# Notebook: a nanobody against a carboxypeptidase-family protein

The target is a carboxypeptidase family protein from Alphaproteobacteria; the sequence shown may be a single domain of it. The binder is a nanobody of 112 residues. Both chains are numbered sequentially, not by an antibody scheme.

Target sequence: MIRPALVLLLLGLSAGITQAQSPSATISGELSYPSDHIPQDLRICAISLLTREGICTSRKTRRGRVTRYELKVPPGSYHVHATTAEWDGPPAYYSEFVTCGLDIKCPSHKPIAVTVKAGERRDGVHPGDWYAN

The site combines β-strands and loops. Its strands present Arg43, Ile47, Arg52, His79, His81 and Thr83, a surface rich in basic and polar groups. Its loops add Trp87, Asp88, Gly89, Pro90, Pro91, Tyr93, Lys110 and Pro111, which are largely apolar or expose backbone.

Starting binder: EVQLVESGGGLVQAGGSLRLSCVASGINFNLAFMAWYRQPPGNERDWVATIDGDDTRYADSVKGRFTVSRDNAKNTLYLQMNSLEPEDTATYYCWDMVTLIWGQGTLVTVSS

Structure prediction before any mutation:
Amino acid sequence: MIRPALVLLLLGLSAGITQAQSPSATISGELSYPSDHIPQDLRICAISLLTREGICTSRKTRRGRVTRYELKVPPGSYHVHATTAEWDGPPAYYSEFVTCGLDIKCPSHKPIAVTVKAGERRDGVHPGDWYAN
Amino acid sequence: EVQLVESGGGLVQAGGSLRLSCVASGINFNLAFMAWYRQPPGNERDWVATIDGDDTRYADSVKGRFTVSRDNAKNTLYLQMNSLEPEDTATYYCWDMVTLIWGQGTLVTVSS
Repeated sequence: MIRPALVLLLLGLSAGITQAQSPSATISGELSYPSDHIPQDLRICAISLLTREGICTSRKTRRGRVTRYELKVPPGSYHVHATTAEWDGPPAYYSEFVTCGLDIKCPSHKPIAVTVKAGERRDGVHPGDWYAN
Repeated sequence: EVQLVESGGGLVQAGGSLRLSCVASGINFNLAFMAWYRQPPGNERDWVATIDGDDTRYADSVKGRFTVSRDNAKNTLYLQMNSLEPEDTATYYCWDMVTLIWGQGTLVTVSS
């Protein structure tokens, strides 16, 4: 007659944190440059205001006279800008100057935070403020 | 609170080299979106160089002579300036593209 020893298995439930990919959002808009062309090296970045990480593209789509970009980004809040080595000035943001109409009377060049939710498509984000400073 | 402090400026003869530092505090230590600007005496502020994720870009006037780099472990952005010319004389500023904060500047004077 042998009595089994009670082995108390403490099941430590370490829930493995599965990093599920959030559905991306889309930010898009029209490109501009104060010249007769769009620079080939023009790069558009959405910079996360929370993590300070950026998602960038140099891919451009042209339809007639309009050149556009598209960025797929995680849900979050972003500043969106364009840069090129051809430009001797600050990055061109999607800013209050853009939404005011790029008019000399516009009072502000403050970048606009673009907040996007999972699966959202946000168009009209035009990083066209080449006129700050 | 974010602060940026530039250092390493000074007087140098043409053809010389300087390395500028920008020490960041009060921000996360990912210096992936930072820039250097300069303001020549009596003139407007000019773009010099950008770190933009994994990409670096330079104004034509400094390309091949200046190199921007970072050390996230030291919270420091660098500008290596080689083959300096009198036209490089300016106050140099670092700029954080995320918070839009400027440093206080460091003066570089390049003499003939």

No laboratory measurement stands behind these structures or outcomes; all of them are computed.

In the starting model, CDR1 places Phe33 against target Ile47 and Gly54. In CDR2, Asp52 and Asp55 engage target Arg43, and Arg57 pairs with target Asp41. In CDR3, Asp96 forms a salt bridge with target Arg52, while Trp95, Met97 and Leu100 meet target prolines. This design is the first baseline.

## 1. Trial: D52E/Y58R

Both changes fall in CDR2. Variant D52E/Y58R on the binder; predicted affinity increased relative to the baseline, and the pair is carried forward.

Asp52 makes a backbone hydrogen bond to target Arg43 and a hydrogen bond to Thr83. Glu52 instead forms a salt bridge with Arg43 and a hydrogen bond to His81. Position 58 has no steady target contact as either Tyr or Arg. The new charge pairing at position 52 probably suits this basic patch, but the changes arrive together, so neither can be credited alone.

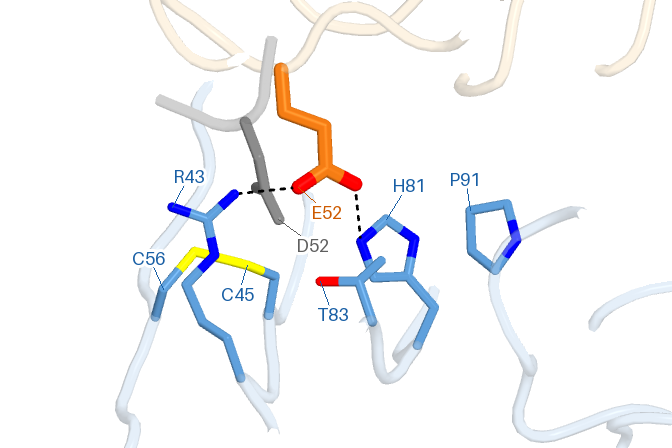
Close-up of D52E, with the old side chain in gray, the new one in orange and target residues, including Arg43, His81 and Thr83, in blue. Only one of the repeated predictions is pictured each time, with dashes for its possible hydrogen bonds; the text follows the consensus of the predictions, so the two can differ.

## 2. Trial: V98E

This change puts an acid in CDR3, where Val98 packs against target Leu49 and Arg52. For this binder, V98E is predicted to hinder binding, and by a large margin. The baseline keeps Val98.

The model offers no dependable placement for Glu98, so its contacts cannot explain the result. Arg52 might look like a natural partner for an acid, but Glu gives up the apolar character that Val brings to Leu49, which is a plausible reason for the loss.

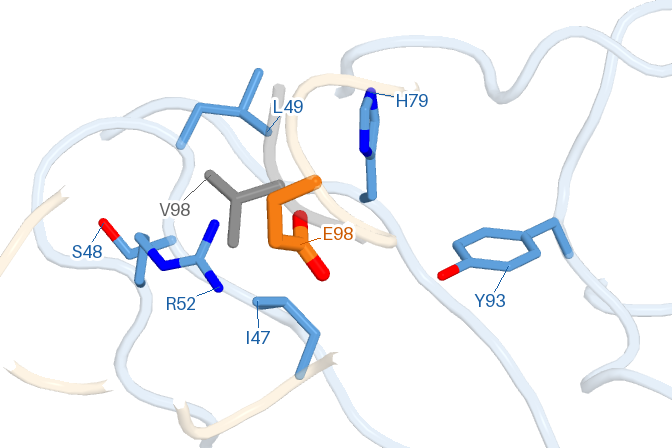
Close-up of V98E, with target residues including Leu49, Arg52 and Tyr93.

## 3. Trial: D55Q

Position 55 is in CDR2, where Asp55 forms a salt bridge with target Arg43. Gln keeps polarity there but removes the negative charge. In the D55Q variant, the binder's predicted hold on the target is far stronger, and Gln55 joins the baseline.

Gln55 hydrogen-bonds to Arg43 and packs against it. Nearby, binder Asp54 now forms a salt bridge with the same arginine. Phe33 gains packing on target His81, and Glu52 exchanges its hydrogen bond to His81 for packing on Thr83. A likely reading is that Arg43 keeps an acidic partner in Asp54 while Gln55 adds polar contact of its own.

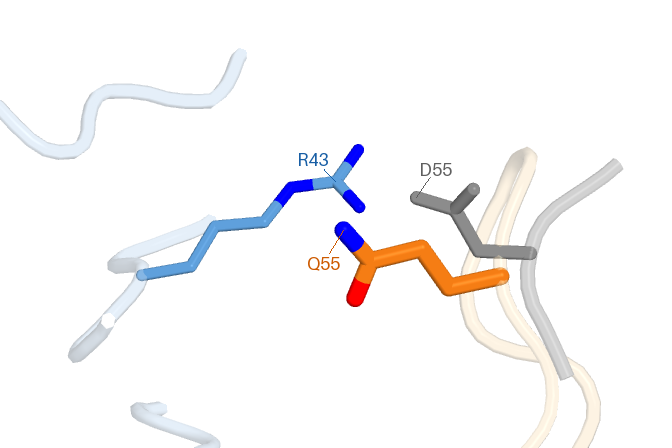
Close-up of D55Q beside target Arg43.

## 4. Trial: E52F

Here the CDR2 acid at position 52 becomes a large aromatic residue. Checked in silico, E52F looks like a severe binder downgrade, so Glu52 stays in the baseline.

Both Glu52 and Phe52 pack on target Thr83, so that contact alone does not separate them. Around the change, Phe33 loses His81, Asp54 loses its salt bridge with Arg43, and Arg57 shifts its packing from Thr83 to Ala85. Phe also removes a negative charge from a neighborhood containing Arg43 and His81, which may be part of the cost.

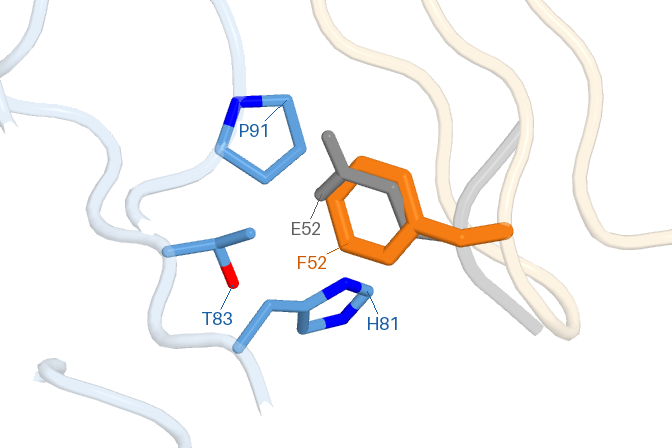
Close-up of E52F, with target residues His81, Thr83 and Pro91.

## 5. Trial: V98R

Position 98 in CDR3 is tested again, this time with a basic side chain replacing Val. Variant V98R on the binder; predicted affinity decreased greatly relative to the baseline, which remains unchanged.

Val98 packs on target Leu49 and Arg52, whereas Arg98 has no placement the model can support. Arg would bring positive charge toward the already positive Arg52. More broadly, Glu and Arg carry opposite charges and both are predicted to fail here, which suggests that a charged side chain is itself poorly suited to this contact.

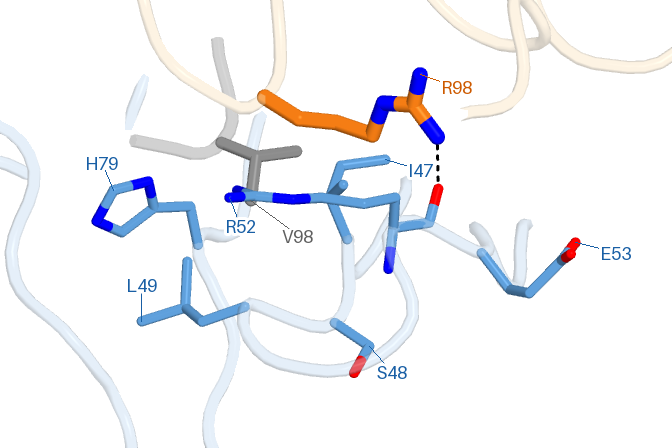
Close-up of V98R, with target residues including Leu49, Arg52 and Glu53.

## 6. Trial: E52D

This change shortens the CDR2 acid at position 52 but keeps its charge. For this binder, E52D is predicted to be about binding-neutral, and the baseline retains Glu52.

Glu52 packs on target Thr83. Asp52 instead hydrogen-bonds to His81 and packs on it, while framework residue Glu44 gains a hydrogen bond to target Asn133. The new polar contacts may roughly compensate for the lost packing. Unlike Phe, Asp preserves the negative charge at this position.

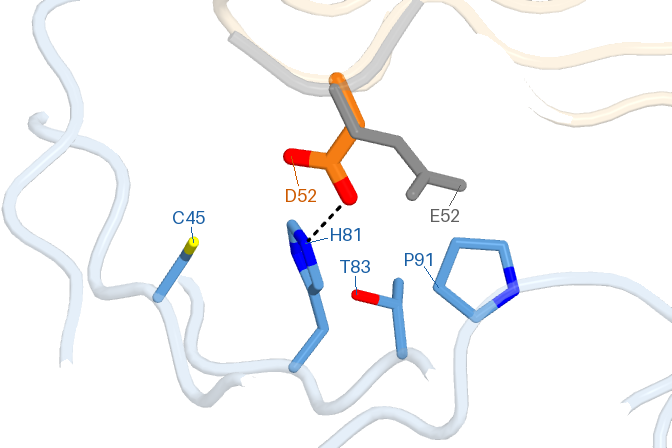
Close-up of E52D, with target residues including His81, Thr83 and Pro91.

## 7. Trial: M97N/V98F

Two neighboring CDR3 residues change together: Met97 to a polar Asn and Val98 to a larger, aromatic Phe. In the M97N/V98F variant, the binder's predicted hold on the target is far weaker. Neither change enters the baseline.

Met97 makes a backbone hydrogen bond to target His79, and Val98 packs on Leu49 and Arg52. Neither replacement has a trustworthy modelled position, so the contacts do not show what goes wrong. Asn gives up apolar character and Phe adds bulk; either or both could matter, and this trial cannot divide the blame.

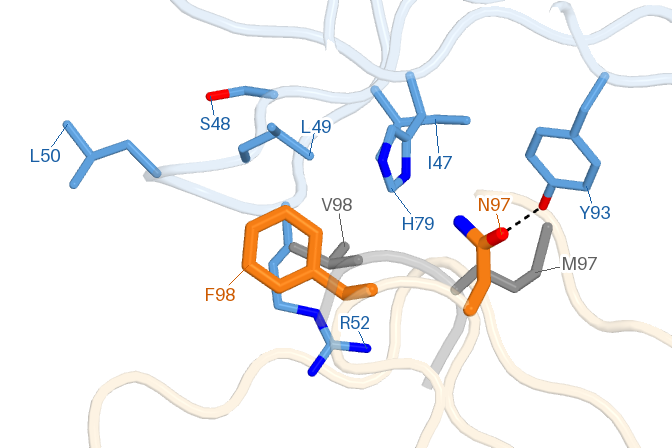
Close-up of M97N/V98F, with target residues including Leu49, Arg52, His79 and Tyr93.

## 8. Trial: E52W

Position 52 in CDR2 now receives Trp, the largest aromatic side chain. Checked in silico, E52W looks like a marked binder downgrade, and Glu52 remains.

Glu52's packing on target Thr83 has no reliable counterpart in the variant, because the model does not settle on a position for Trp52. As with Phe, the change removes an acid from near Arg43 and His81. That shared loss of charge is a reasonable explanation, though bulk may contribute too.

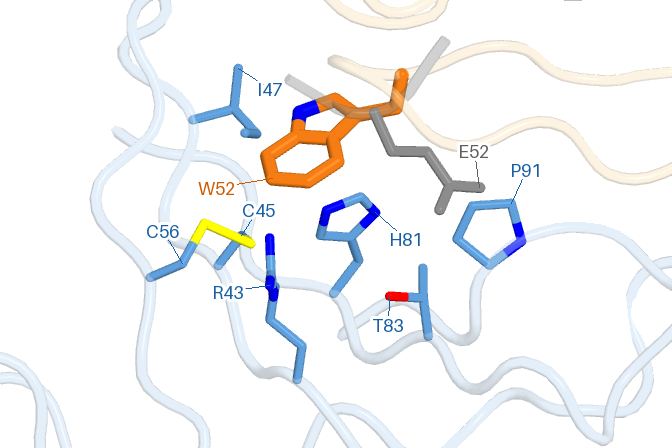
Close-up of E52W, with target residues including Arg43, His81, Thr83 and Pro91.

## 9. Trial: L100V

Leu100, in CDR3, packs on target His79, Lys110 and Pro111. The change to Val keeps the side chain apolar but makes it smaller. Variant L100V on the binder; predicted affinity decreased sharply relative to the baseline, which keeps Leu100.

Val100 holds on to Pro111 and gains Tyr93 but loses His79 and Lys110. Elsewhere, Phe33 exchanges His81 for Cys45 and Cys56, Tyr37 gains Pro90, Trp47 loses Pro90, and Arg57 loses its hydrogen bond to the backbone of Trp87. The smaller side chain probably covers less of this surface.

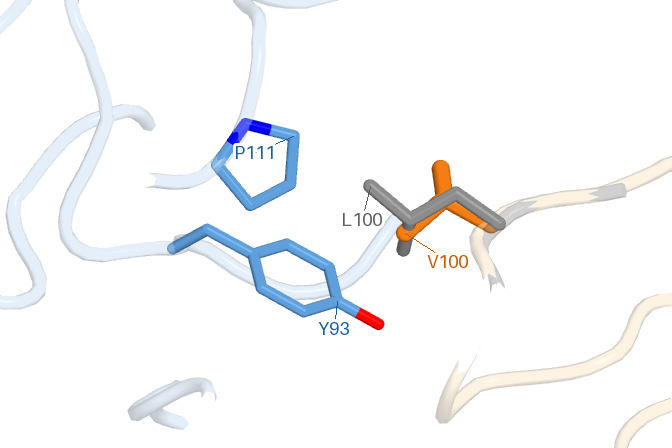
Close-up of L100V near target Tyr93 and Pro111, with the old binder laid onto the new pose.

## 10. Trial: R57T

Arg57 in CDR2 packs on target Thr83, and its side chain hydrogen-bonds to the backbone of Trp87 and Gly89. This change substitutes a short, uncharged Thr. For this binder, R57T is predicted to hinder binding strongly, so Arg57 is retained.

Thr57 makes no steady target contact. The surroundings shift as well: Phe33 loses His81, Asp54 loses its salt bridge with Arg43, and Glu52 trades packing on Thr83 for a hydrogen bond to His81. Thr is probably too small to replace Arg's several contacts.

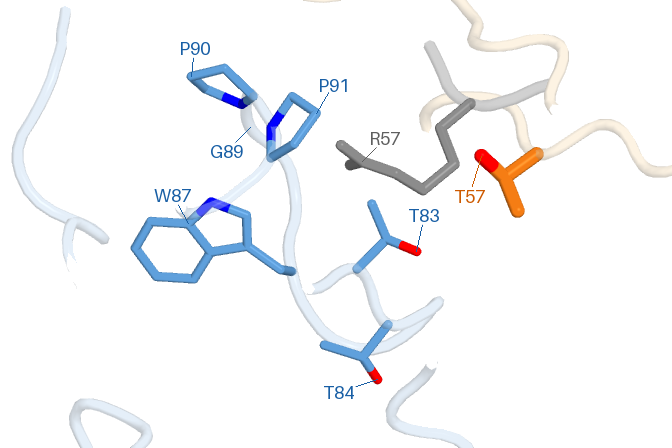
Close-up of R57T, with target residues including Thr83, Trp87, Gly89 and Pro91.

## 11. Trial: R57H

The same CDR2 position now receives His, a ring that can still hydrogen-bond but is shorter than Arg. In the R57H variant, the binder's predicted hold on the target is weaker, and the baseline does not move.

His57 keeps the packing on target Thr83 but not the hydrogen bonds to the backbone of Trp87 and Gly89. Glu52 gains a hydrogen bond to His81 and packs on it, while Phe33 loses its contact with that residue. The missing backbone hydrogen bonds offer a plausible reason for the decline.

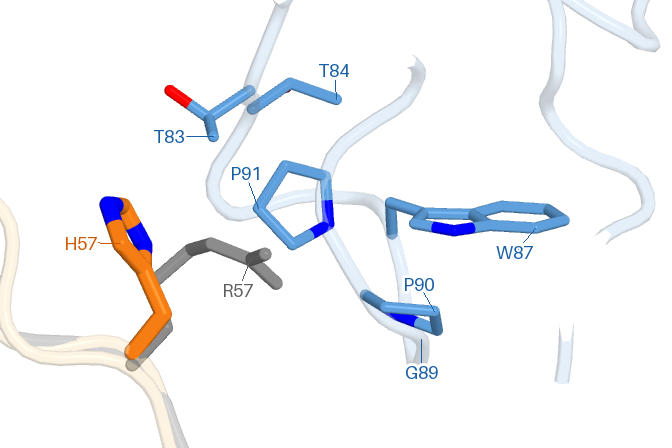
Close-up of R57H, with target residues including Thr83, Trp87, Gly89 and Pro91.

## 12. Trial: D96S

Asp96, in CDR3, forms a salt bridge with target Arg52. Ser is smaller and remains polar but has no charge. Checked in silico, D96S looks like a heavy binder downgrade; Asp96 stays.

The model gives no firm position for Ser96, so no replacement contact can be read. The simplest inference is that an uncharged Ser cannot restore the ionic pairing with Arg52.

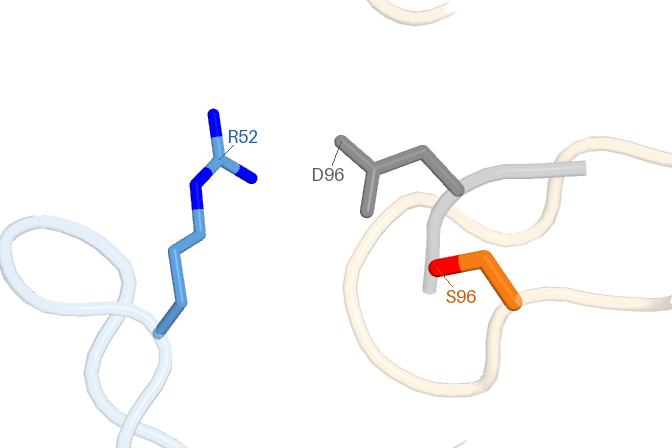
Close-up of D96S beside target Arg52.

## 13. Trial: M97F

Met97 in CDR3 makes a backbone hydrogen bond to target His79. This change replaces its flexible apolar side chain with an aromatic ring. Variant M97F on the binder; predicted affinity increased relative to the baseline, and Phe97 is carried forward.

Phe97 keeps the backbone hydrogen bond and packs on target Pro91 and Tyr93. Glu52 also gains packing on Pro91, although Arg57 loses Thr83 and Trp95 loses Tyr93. An aromatic ring is well suited to a proline and a tyrosine, which likely outweighs those losses.

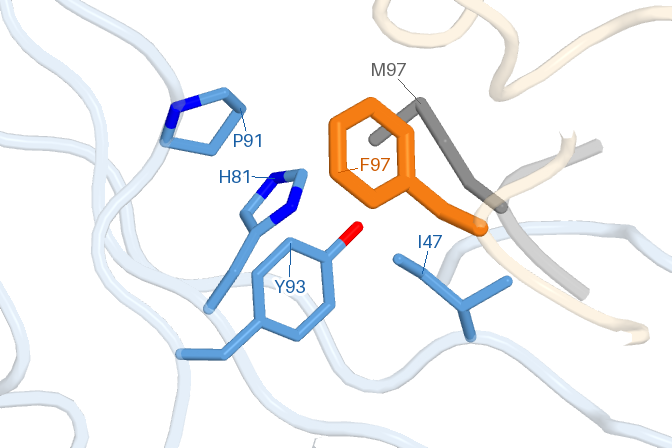
Close-up of M97F, with target residues Ile47, His81, Pro91 and Tyr93.

## 14. Trial: F97L

Position 97 now changes from aromatic Phe to Leu, which is apolar but has no ring. For this binder, F97L is predicted to hinder binding, and the baseline keeps Phe97.

Phe97 combines its backbone hydrogen bond to target His79 with packing on Pro91 and Tyr93. Leu97 has only marginal contact with His79, His81, Pro91 and Tyr93, even though Arg57 regains packing on Thr83. Apolar character alone seems insufficient to match the aromatic ring.

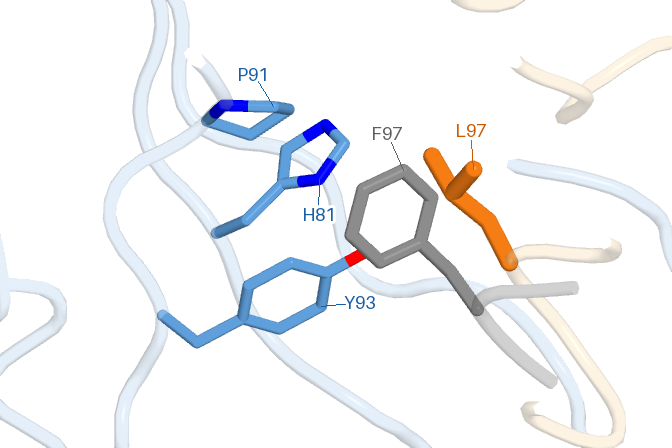
Close-up of F97L, with target residues His81, Pro91 and Tyr93.

## 15. Trial: N30E/D96Y

One change is in CDR1, the other in CDR3, and both positions meet target Arg52. Asn30 makes a backbone hydrogen bond to it and packs against it; Asp96 forms a salt bridge with it. In the N30E/D96Y variant, the binder's predicted hold on the target is much weaker, so both original residues remain.

Neither new side chain has a modelled position worth interpreting. Tyr96 lacks the charge needed to replace the Asp96 salt bridge, which may matter, but the effect of Glu30 cannot be separated from it.

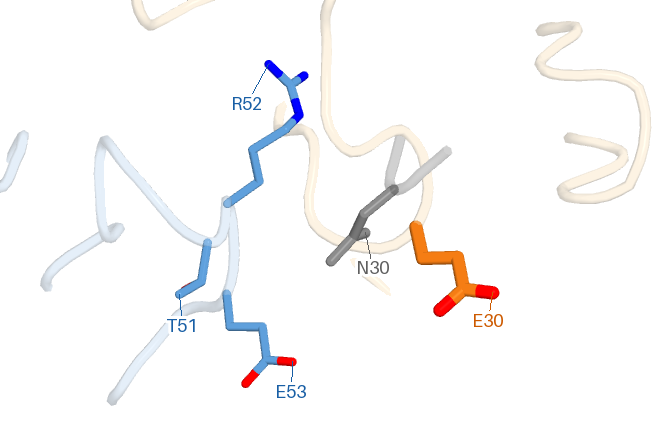
Close-up of N30E near target Thr51, Arg52 and Glu53, with the variant laid onto the earlier design's pose.

## 16. Trial: F97G/V98L

These adjacent CDR3 changes remove the side chain at position 97 and enlarge the apolar one at position 98. Checked in silico, F97G/V98L looks like a substantial binder downgrade, and the baseline is unchanged.

Phe97 packs on target Pro91 and Tyr93, and Val98 packs on Leu49 and Arg52. The model supports no definite placement for Gly97 or Leu98. Gly cannot supply the lost aromatic contact, a likely handicap, but the trial does not reveal how Leu98 would fare alone.

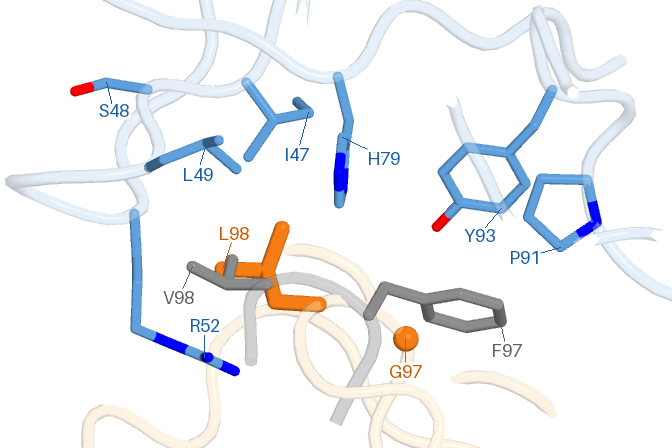
Close-up of F97G/V98L, with target residues including Leu49, Arg52, Pro91 and Tyr93.

## 17. Trial: E52D

The shorter acid returns to position 52, now in a baseline that contains Phe97. Variant E52D on the binder; predicted affinity decreased relative to the baseline, and Glu52 is kept.

In this setting, Glu52 packs on both target Thr83 and Pro91. Asp52 forms a hydrogen bond to His81 but loses both packing contacts, and binder Thr50 also loses Pro91. Glu's greater length may now count for more than it did beside Met97.

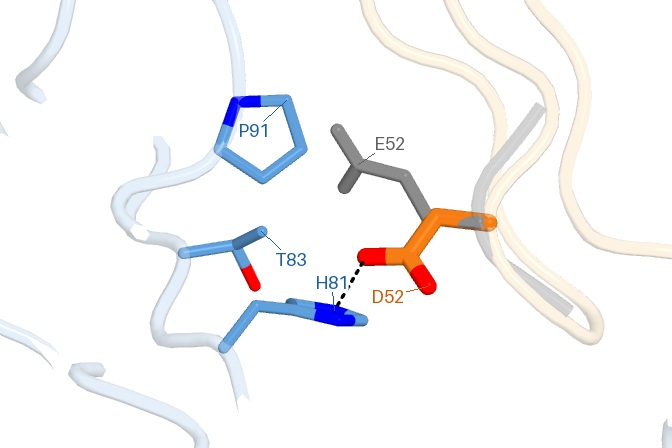
Close-up of E52D, with target residues His81, Thr83 and Pro91.

## The best design

The best design carries D52E, Y58R, D55Q and M97F. Its predicted affinity is far higher than that of the starting binder.

Final binder: EVQLVESGGGLVQAGGSLRLSCVASGINFNLAFMAWYRQPPGNERDWVATIEGDQTRRADSVKGRFTVSRDNAKNTLYLQMNSLEPEDTATYYCWDFVTLIWGQGTLVTVSS

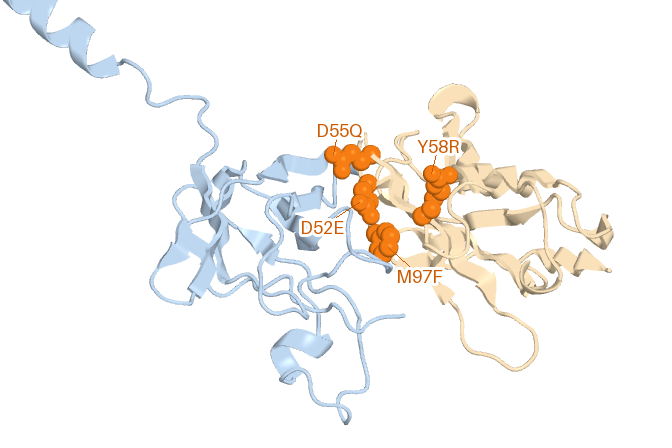
The whole final complex, with the target in pale blue, the binder in pale orange and the side chains that differ from the start as orange spheres.

## What this target wants from a binder

The predictions favor a binder that meets the basic strands with well-placed polar and acidic groups and covers the proline-rich loops with apolar and aromatic ones. At position 52, an acid is preferred over Phe or Trp. Glu and Asp are nearly equal beside Met97, but Glu is favored beside Phe97. At position 55, Gln is favored over Asp for meeting target Arg43, with Asp54 nearby to supply charge. Position 57 favors Arg, whose side chain reaches the backbone of Trp87 and Gly89; His is predicted to be worse and Thr much worse.

In CDR3, Asp96 is best kept as the acidic partner of target Arg52. Phe97 is favored over Met and Leu against Pro91 and Tyr93. Val98 should stay apolar: either charge is predicted to be costly, while Phe and Leu remain unresolved because each was tried only alongside another change. Leu100 is preferred to the smaller Val. The roles of Asn30 and Arg58 are also unsettled, since neither position was changed alone.

The broader lesson is to match both chemistry and size. A charge near an opposite charge is not enough if it displaces useful apolar packing, and a new hydrogen bond need not repay the contacts lost to gain it.